# Side-chain edits at the interface of a nanobody and a DUF3866 family protein

The target is a DUF3866 family protein from Promicromonosporaceae, possibly a single domain of it: MITWRTATVVSHAKAWTGAQELNVKLHTPLPGRPDDPHATVRALAYTQLVGTPHPGDHVLLNVSALARGLGTGGYALVVGLGQDSVAGP

The starting binder is a nanobody (VHH): QVQLQESGGGLVQAGGSLRLSCAKSGRTSIILVAGWFRQAPGKEREFVAAISFVVGNRNYADSVKGRFTILRDKGMNTAYLQMNSLEPEDTAVYYCAALIQDLESGEVPLFWGQGTQVTVSS

Computed backbone of the complex, before any changes:
């Protein structure tokens, strides 16, 4: 149904007006992909809505489309930045 | 078909308040992130405020901090912009935009509303 993941931004990739493609490293594998526990995947940030993530930042991603293996829109979607990825014990 | 519809705009005197609404139509979808933008005549569209419905963090343009508040409903179908202490410089067409997840496909496309006029008289 809805699948979320946290990830660390590795690098920026392509950008266009209002959008930044990212390479991110997932903290937990996608469902059905346990053999790739730290996959680097493409993510998309609509920067006017969520801000611009920078390398090293933690992000919350919607990975629902990515986890279903759909070709079009094969991005994880950034839905939050910052402190929710800085776990206190 | 999912659509966003703004409402709540109008004419108000300086110092007054308005609350804008941005309602999502369509079933089997939810708003994940919403924002408000505005465009005054002869100017480019500018960011006003955004909220993640998922994590709750909010961001504002410096020009509206302390005066405007972005809010969401529990049902993840409506975003609001509470605008207080309005100034003539706030006069613009206000647009909402949202990342809306289609629960059937899992895709999260970006949608824009048609806009609602806010006019602040001095």
């Amino acid at each position: 149904m809805i699948t979320w993941r946290t990830a660390t931004v590795v690098s920026h990739a392509k950008a266009w007006t209002g959008a930044q493609e990212l390479n991110v490293k997932l903290h937990t594998p996608l469902p059905g992909r346990p053999d790739d526990p730290h996959a680097t995947v493409r993510a998309l940030a609509y920067t006017q809505l969520v801000g611009t993530p920078h390398p090293g930042d933690h992000v919350l991603l919607n990975v629902s489309a990515l986890a279903r293996g759909l070709g079009t829109g094969g991005y994880a979607l950034v839905v939050g930045l910052g402190q929710d990825s800085v776990a206190g014990p | 078909q999912v659509q966003l519809q703004e409402s709540g705009g109008g004419l108000v005197q300086a110092g007054g308040s308005l609350r804008l609404s941005c309602a999502k139509s369509g079933r089997t979808s939810i708003i994940l992130v919403a924002g408000w933008f505005r465009q005054a005549p002869g100017k480019e569209r500018e960011f006003v405020a955004a909220i993640s419905f998922v994590v709750g963090n909010r961001n504002y343009a410096d020009s509206v901090k302390g005066r405007f508040t972005i809010l969401r409903d529990k049902g993840m179908n409506t975003a609001y912009l509470q605008m207080n202490s309005l100034e003539p410089e706030d006069t613009a067409v206000y647009y909402c935009a949202a990342l809306i997840q289609d629960l059937e496909s899992g895709e999260v496309p970006l949608f824009w509303g048609q806009g609602t006029q806010v006019t602040v008289s001095s």

The site combines a hydrophobic patch, including target Trp4, Tyr46, Leu49, Val50, Leu77 and Val79, with a polar rim at target Asn62, Ser64 and Arg68. All three binder CDRs meet the patch, framework Phe37 and Phe47 lie against target Gln48, and CDR3 hydrogen-bonds to the rim.

All structures and changes in binding are computed, not measured. Numbering is sequential along each chain and follows no antibody scheme. Each design edits the incumbent, meaning the best binder so far.

## The surface around target Leu49 and Val79

Design 1 combines Gly35→Tyr in CDR1 with Ser52→Glu in CDR2. Gly35 grazes target Leu49, and Ser52 hydrogen-bonds to the backbone of target Val79. All told, the variant is predicted to bind far more weakly than the starting binder. No reliable pose emerges, so its contacts are unknown. Tyrosine may not fit where glycine sat, and glutamate may be too long to preserve the hydrogen bond.

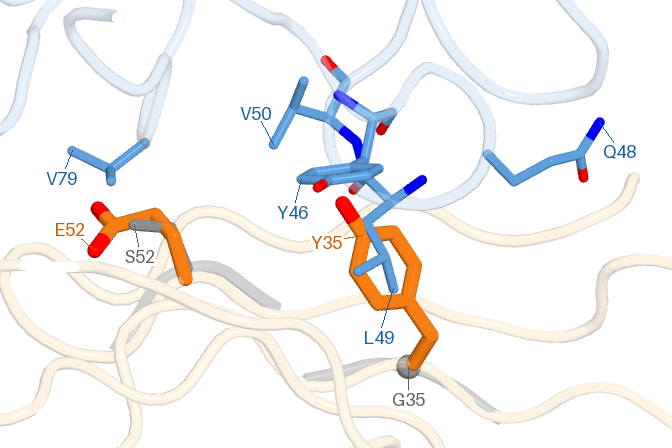
Ser52→Glu and Gly35→Tyr laid onto the earlier pose, with old side chains gray, new ones orange, and target Tyr46, Gln48, Leu49, Val50 and Val79 blue. Here and below, any dashes link polar atoms that lie close in one sampled model; the discussion ignores those that don't recur across predictions.

Design 2 pairs Ala50→Tyr in CDR2 with Glu107→Thr in CDR3. Ala50 rests against target Leu49, while Glu107 only brushes target Ala65, Leu70 and Thr72. Edited this way, the binder is expected to bind less strongly. It cannot be placed with confidence. Crowding of target Leu49 by the ring is plausible, although the two edits are not separated.

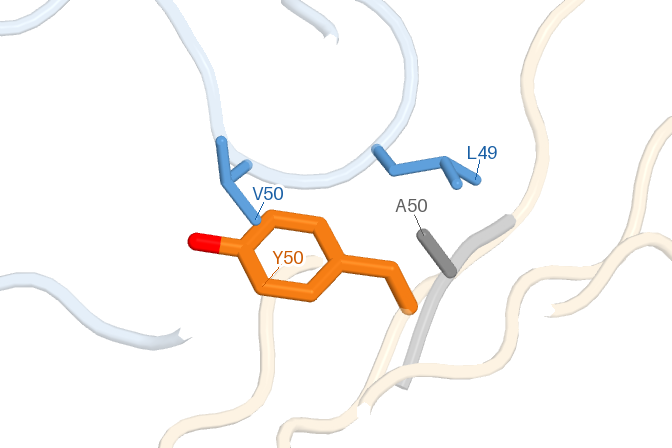
Ala50→Tyr beside target Leu49 and Val50.

Design 3 makes Ala50→Thr and Ser52→Lys, altering the CDR2 contacts with target Leu49 and the Val79 backbone, respectively. The predicted change in binding is a decrease. The pose is again uncertain. Both positions may need small residues, since threonine adds a branch and lysine brings a long, charged chain to a largely nonpolar surface.

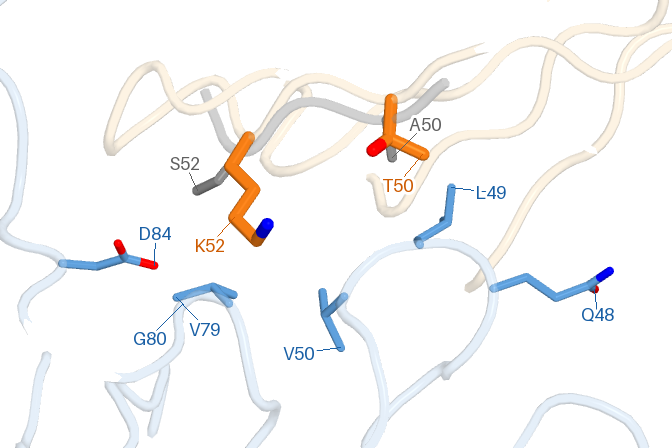
Ser52→Lys and Ala50→Thr with target Leu49, Val50, Val79 and Asp84.

Design 4 introduces Val33→Phe in CDR1 and Val54→Phe in CDR2. Val33 sits among target Leu49, Val50 and Val79, and Val54 meets target Trp4 and Val79. The variant probably binds far worse, according to the prediction. No dependable contacts can be assigned. Both edits preserve hydrophobicity, which points to size or shape as the difficulty. The starting binder remains the incumbent.

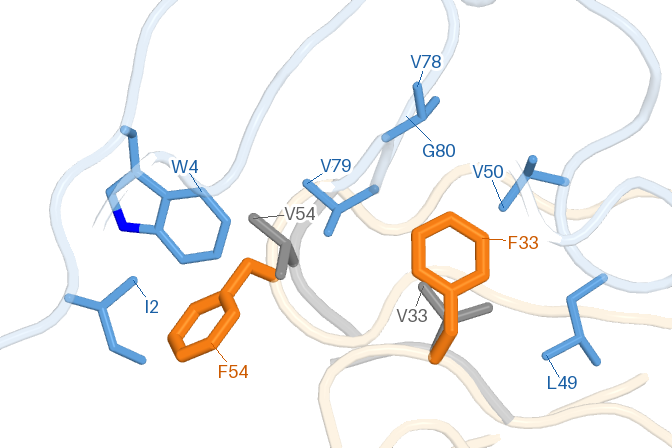
Val33→Phe and Val54→Phe with target Trp4, Leu49, Val50 and Val79.

## CDR3 at target Arg68

Design 5 carries only Glu104→Gln, at a residue that forms a backbone hydrogen bond with target Arg68. Overall, its predicted binding is about the same, and the edit is not retained. Glutamine keeps the bond, as expected of a main-chain interaction. The negative charge thus seems to add little, despite the nearby arginine.

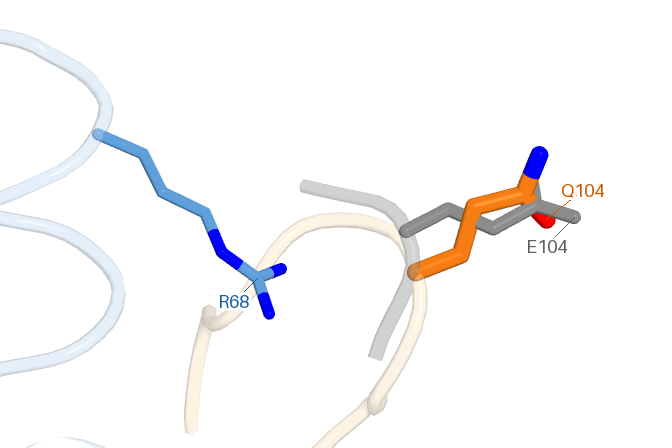
Glu104→Gln beside target Arg68.

Design 6 combines Gly56→Asn in CDR2 with Gly106→Leu in CDR3. Gly56 has no persistent target contact, and Gly106 skims target Asn62, Ser64, Ala65 and Arg68. With these edits, the binder is predicted to bind more strongly, and it becomes the incumbent.

Leu106 now lies against target Ser64 and Arg68, whereas Asn56 only grazes target Ala87. Binder Leu32 loses its close contact with target Asn62, and the hydrogen bonds from binder Gln101 to target Ser64 and from binder Glu104 to target Arg68 drop out. Leucine covering the target helix may outweigh these losses, but a contribution from Asn56 cannot be excluded.

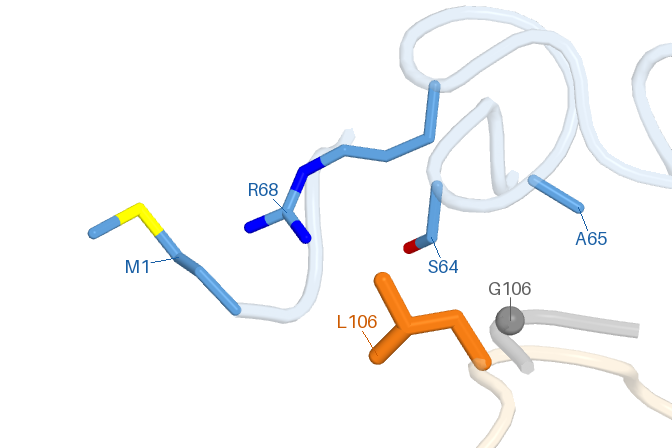
Gly106→Leu with target Met1, Ser64, Ala65 and Arg68.

## CDR1 at target Val79

Design 7 makes Leu32→Lys in CDR1 and Phe53→Tyr in CDR2. Leu32 contacts target Trp4 and Val79, while Phe53 has no regular partner on the target. The computed change in binding is a large decrease. The variant has no trustworthy pose. The cost of burying a lysine charge against nonpolar residues is a reasonable explanation, though the tyrosine may also matter.

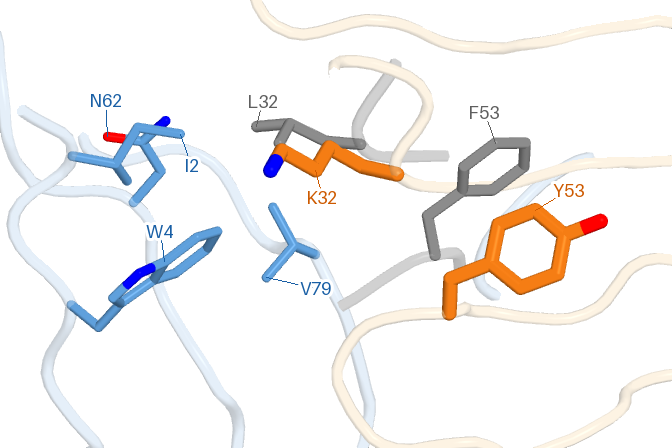
Leu32→Lys and Phe53→Tyr with target Ile2, Trp4, Asn62 and Val79.

Design 8 carries Val33→Leu alone, at the position touching target Leu49, Val50 and Val79. The prediction is that it probably binds better, and the edit is carried forward. Leu33 meets the same target residues, while binder Leu32 loosens against target Trp4 and Val79. The contacts alone do not explain the gain. Leucine may fill the space more completely than valine without the rigid bulk of phenylalanine.

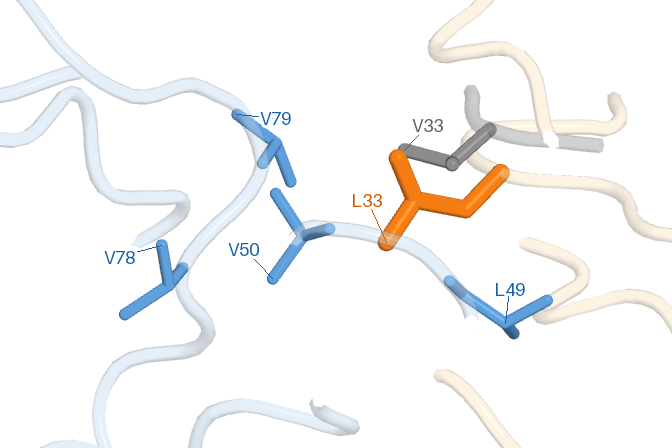
Val33→Leu among target Leu49, Val50, Val78 and Val79.

## The hydrophobic patch and its rim

Design 9 makes two CDR3 edits, Leu99→Arg and Leu106→Phe. Leu99 lies against target Tyr46 and Leu49, and Leu106 against target Ser64 and Arg68. All told, the variant is modelled as binding far more weakly.

Arg99 touches and hydrogen-bonds to target Tyr46 but leaves Leu49, and binder Leu110 loses its contact with that tyrosine. Phe106 keeps its predecessor's partners and adds target Ala65. Binder Ile30 also settles against target Ile2, and binder Asn57 bonds to the backbone of target Leu81. A charge in the hydrophobic patch may cost more than these additions return.

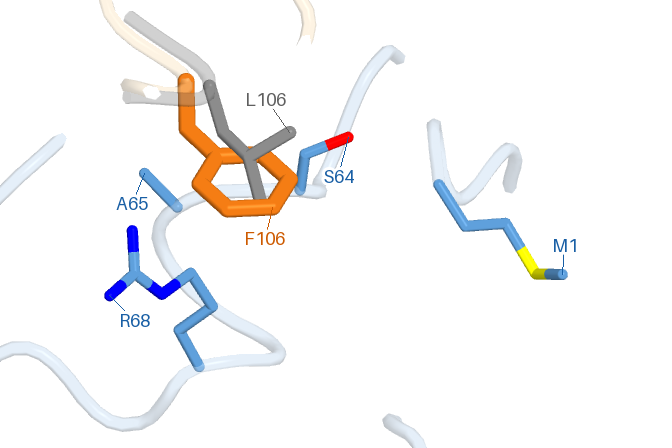
Leu106→Phe with target Met1, Ser64, Ala65 and Arg68.

Design 10 pairs Ala50→Tyr with Leu106→His, replacing the alanine at target Leu49 and the leucine at target Ser64 and Arg68. So edited, the binder is expected to bind far less strongly. Its placement is unresolved. Tyr50 has now fared poorly alongside two different edits, which supports a size limit there, and the more polar histidine may also cover the helix less well.

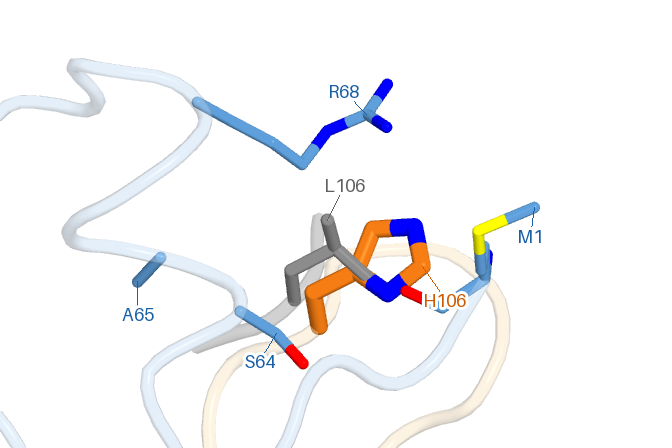
Leu106→His with target Met1, Ser64, Ala65 and Arg68.

Design 11 introduces Leu33→Phe and Leu99→Thr. Leu33 contacts target Leu49, Val50 and Val79, and Leu99 contacts target Tyr46 and Leu49. The predicted effect on binding is a large decrease. No reliable complex is obtained. As in design 4, a ring at position 33 may be too bulky, while threonine would put a hydroxyl in nonpolar surroundings.

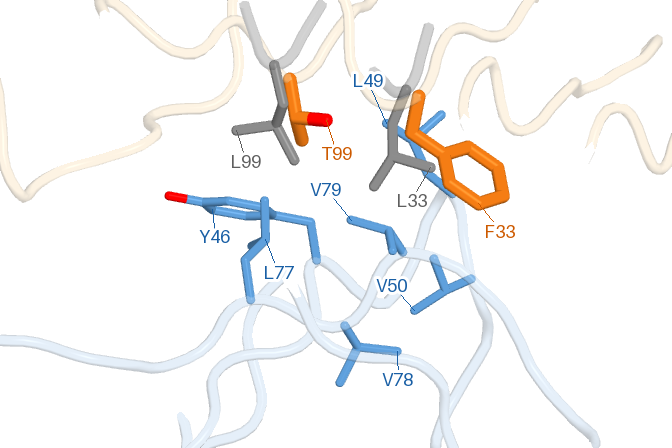
Leu33→Phe and Leu99→Thr with target Tyr46, Leu49, Val50, Leu77 and Val79.

Design 12 combines Leu32→Val with Val54→Phe. In the incumbent, Leu32 only brushes target Trp4, Asn62, Leu77 and Val79. Val54 sits against target Trp4, Val79 and Val86 and shares a backbone-to-backbone hydrogen bond with target Ala87. As modelled, the variant probably binds far worse. Its contacts cannot be established. Phe54 is common to this design and design 4, suggesting overcrowding, although neither isolates it.

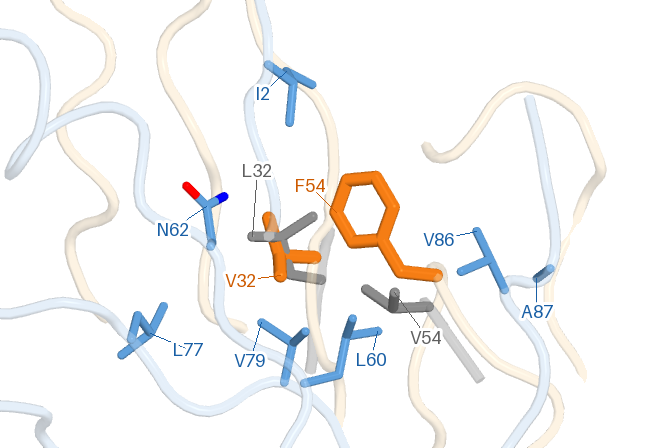
Val54→Phe and Leu32→Val with target Asn62, Leu77, Val79, Val86 and Ala87.

Design 13 makes Ile30→Tyr in CDR1 and Leu106→Ile in CDR3. Ile30 lightly touches target Ile2, and Leu106 covers target Ser64 and Arg68. On balance, the variant is predicted to bind more weakly, leaving design 8 as the incumbent. Tyr30 finds no lasting contact, and Ile106 keeps target Arg68 but trades Ser64 for Ala65. Either the lost touch or the altered branching could be responsible.

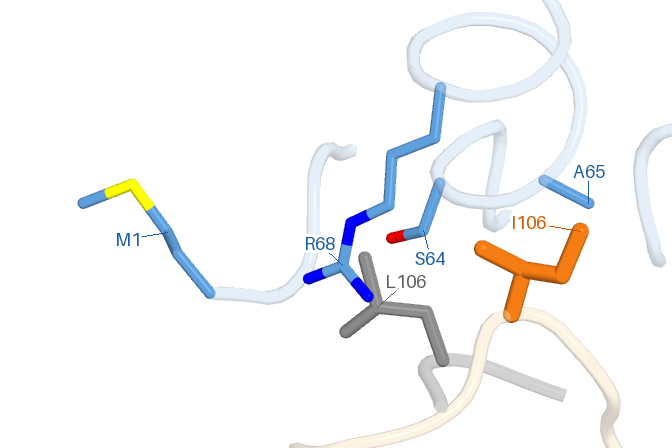
Leu106→Ile with target Met1, Ser64, Ala65 and Arg68.

## The contacts at target Leu77 and Val50

Design 14 pairs Leu99→Val with Ser105→Thr in CDR3. Leu99 meets target Tyr46 and Leu49, while Ser105 has no consistent target contact in the incumbent. With both edits, the binder is expected to bind more strongly, and it becomes the incumbent. Val99 keeps target Tyr46 and exchanges Leu49 for Leu77, and Thr105 grazes target Arg68 and Leu70. A compact, nonpolar valine may fit the target strands better, though the gain belongs to the pair.

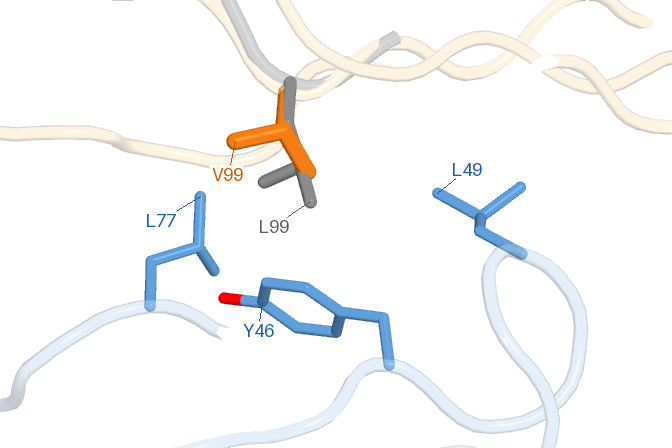
Leu99→Val with target Tyr46, Leu49 and Leu77.

Design 15 carries Asn59→Ile, at a CDR2 residue with no stable target contact. The computed change in binding is essentially none, and the incumbent stays. Ile59 does reach target Val50. The contact may be too peripheral to matter, so added hydrophobic contact need not raise predicted affinity.

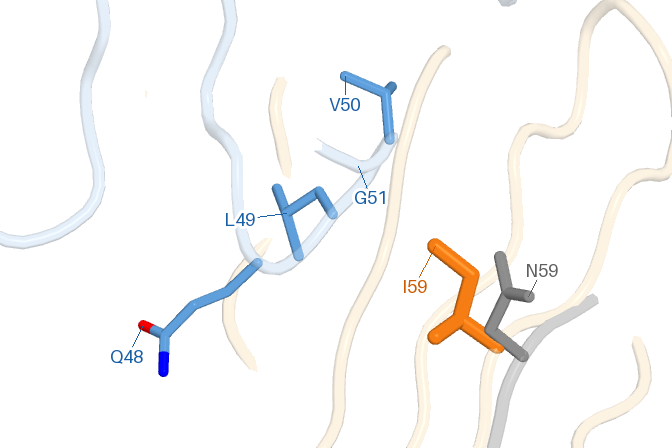
Asn59→Ile with target Gln48, Leu49, Val50 and Gly51.

Design 16 makes Glu104→Asp and Val108→Ile in CDR3. In the incumbent, Glu104 again has its backbone hydrogen bond to target Arg68, and Val108 rests on target Leu77. The variant probably binds worse, by the prediction, and is not retained. Asp104 only skims target Arg68, while binder Thr105 gains a backbone bond to it. Ile108 keeps target Leu77 and adds Asn62. These contacts do not clearly account for the decline.

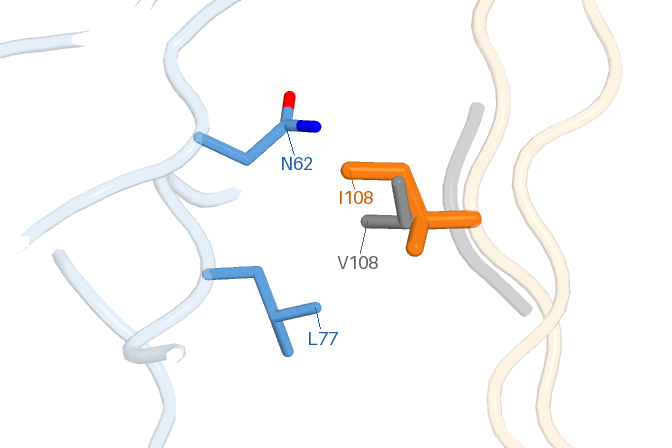
Val108→Ile with target Asn62 and Leu77.

## The interface as a whole

Design 14 is the overall best and is predicted to bind far better than the starting binder, with a confidently modelled interface. It carries Val33→Leu, Gly56→Asn, Leu99→Val, Ser105→Thr and Gly106→Leu.

Its sequence is: QVQLQESGGGLVQAGGSLRLSCAKSGRTSIILLAGWFRQAPGKEREFVAAISFVVNNRNYADSVKGRFTILRDKGMNTAYLQMNSLEPEDTAVYYCAAVIQDLETLEVPLFWGQGTQVTVSS

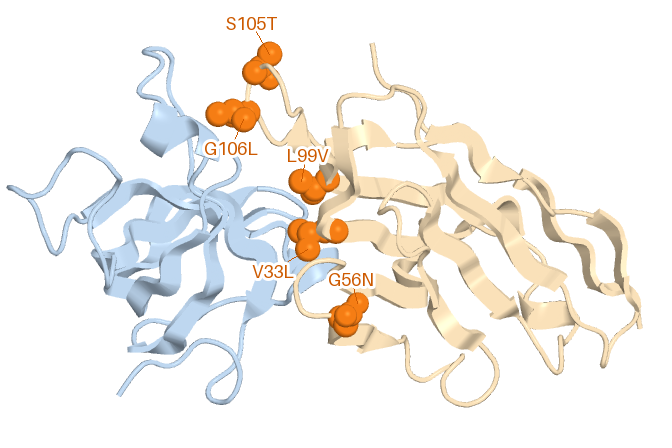
The whole final complex, with the target pale blue, the binder pale orange and side chains that differ from the start as orange spheres.

The predictions favor medium-sized aliphatic side chains on the binder: Leu33 against target Leu49, Val50 and Val79; Val54 against target Trp4 and Val79; Val99 against target Tyr46 and Leu77; and Leu106 against target Ser64 and Arg68. Of the retained edits, only Val33→Leu is tested alone. Small residues are favored at binder Ala50, beside target Leu49, and at binder Ser52, which bonds to the target Val79 backbone.

Binder Phe37, Phe47, Leu103, Val108 and Leu110 supply further nonpolar contacts, while Gln101 and the backbone of Glu104 hydrogen-bond to target Asn62 and Arg68, respectively. Position 104 accepts glutamine about as well as glutamate.

On the evidence of paired edits, the predictions disfavor aromatic rings at binder positions 33, 35, 50, 54 and 106, and charges at 32, 52 and 99. They favor a close, nonpolar fit to this target over added bulk.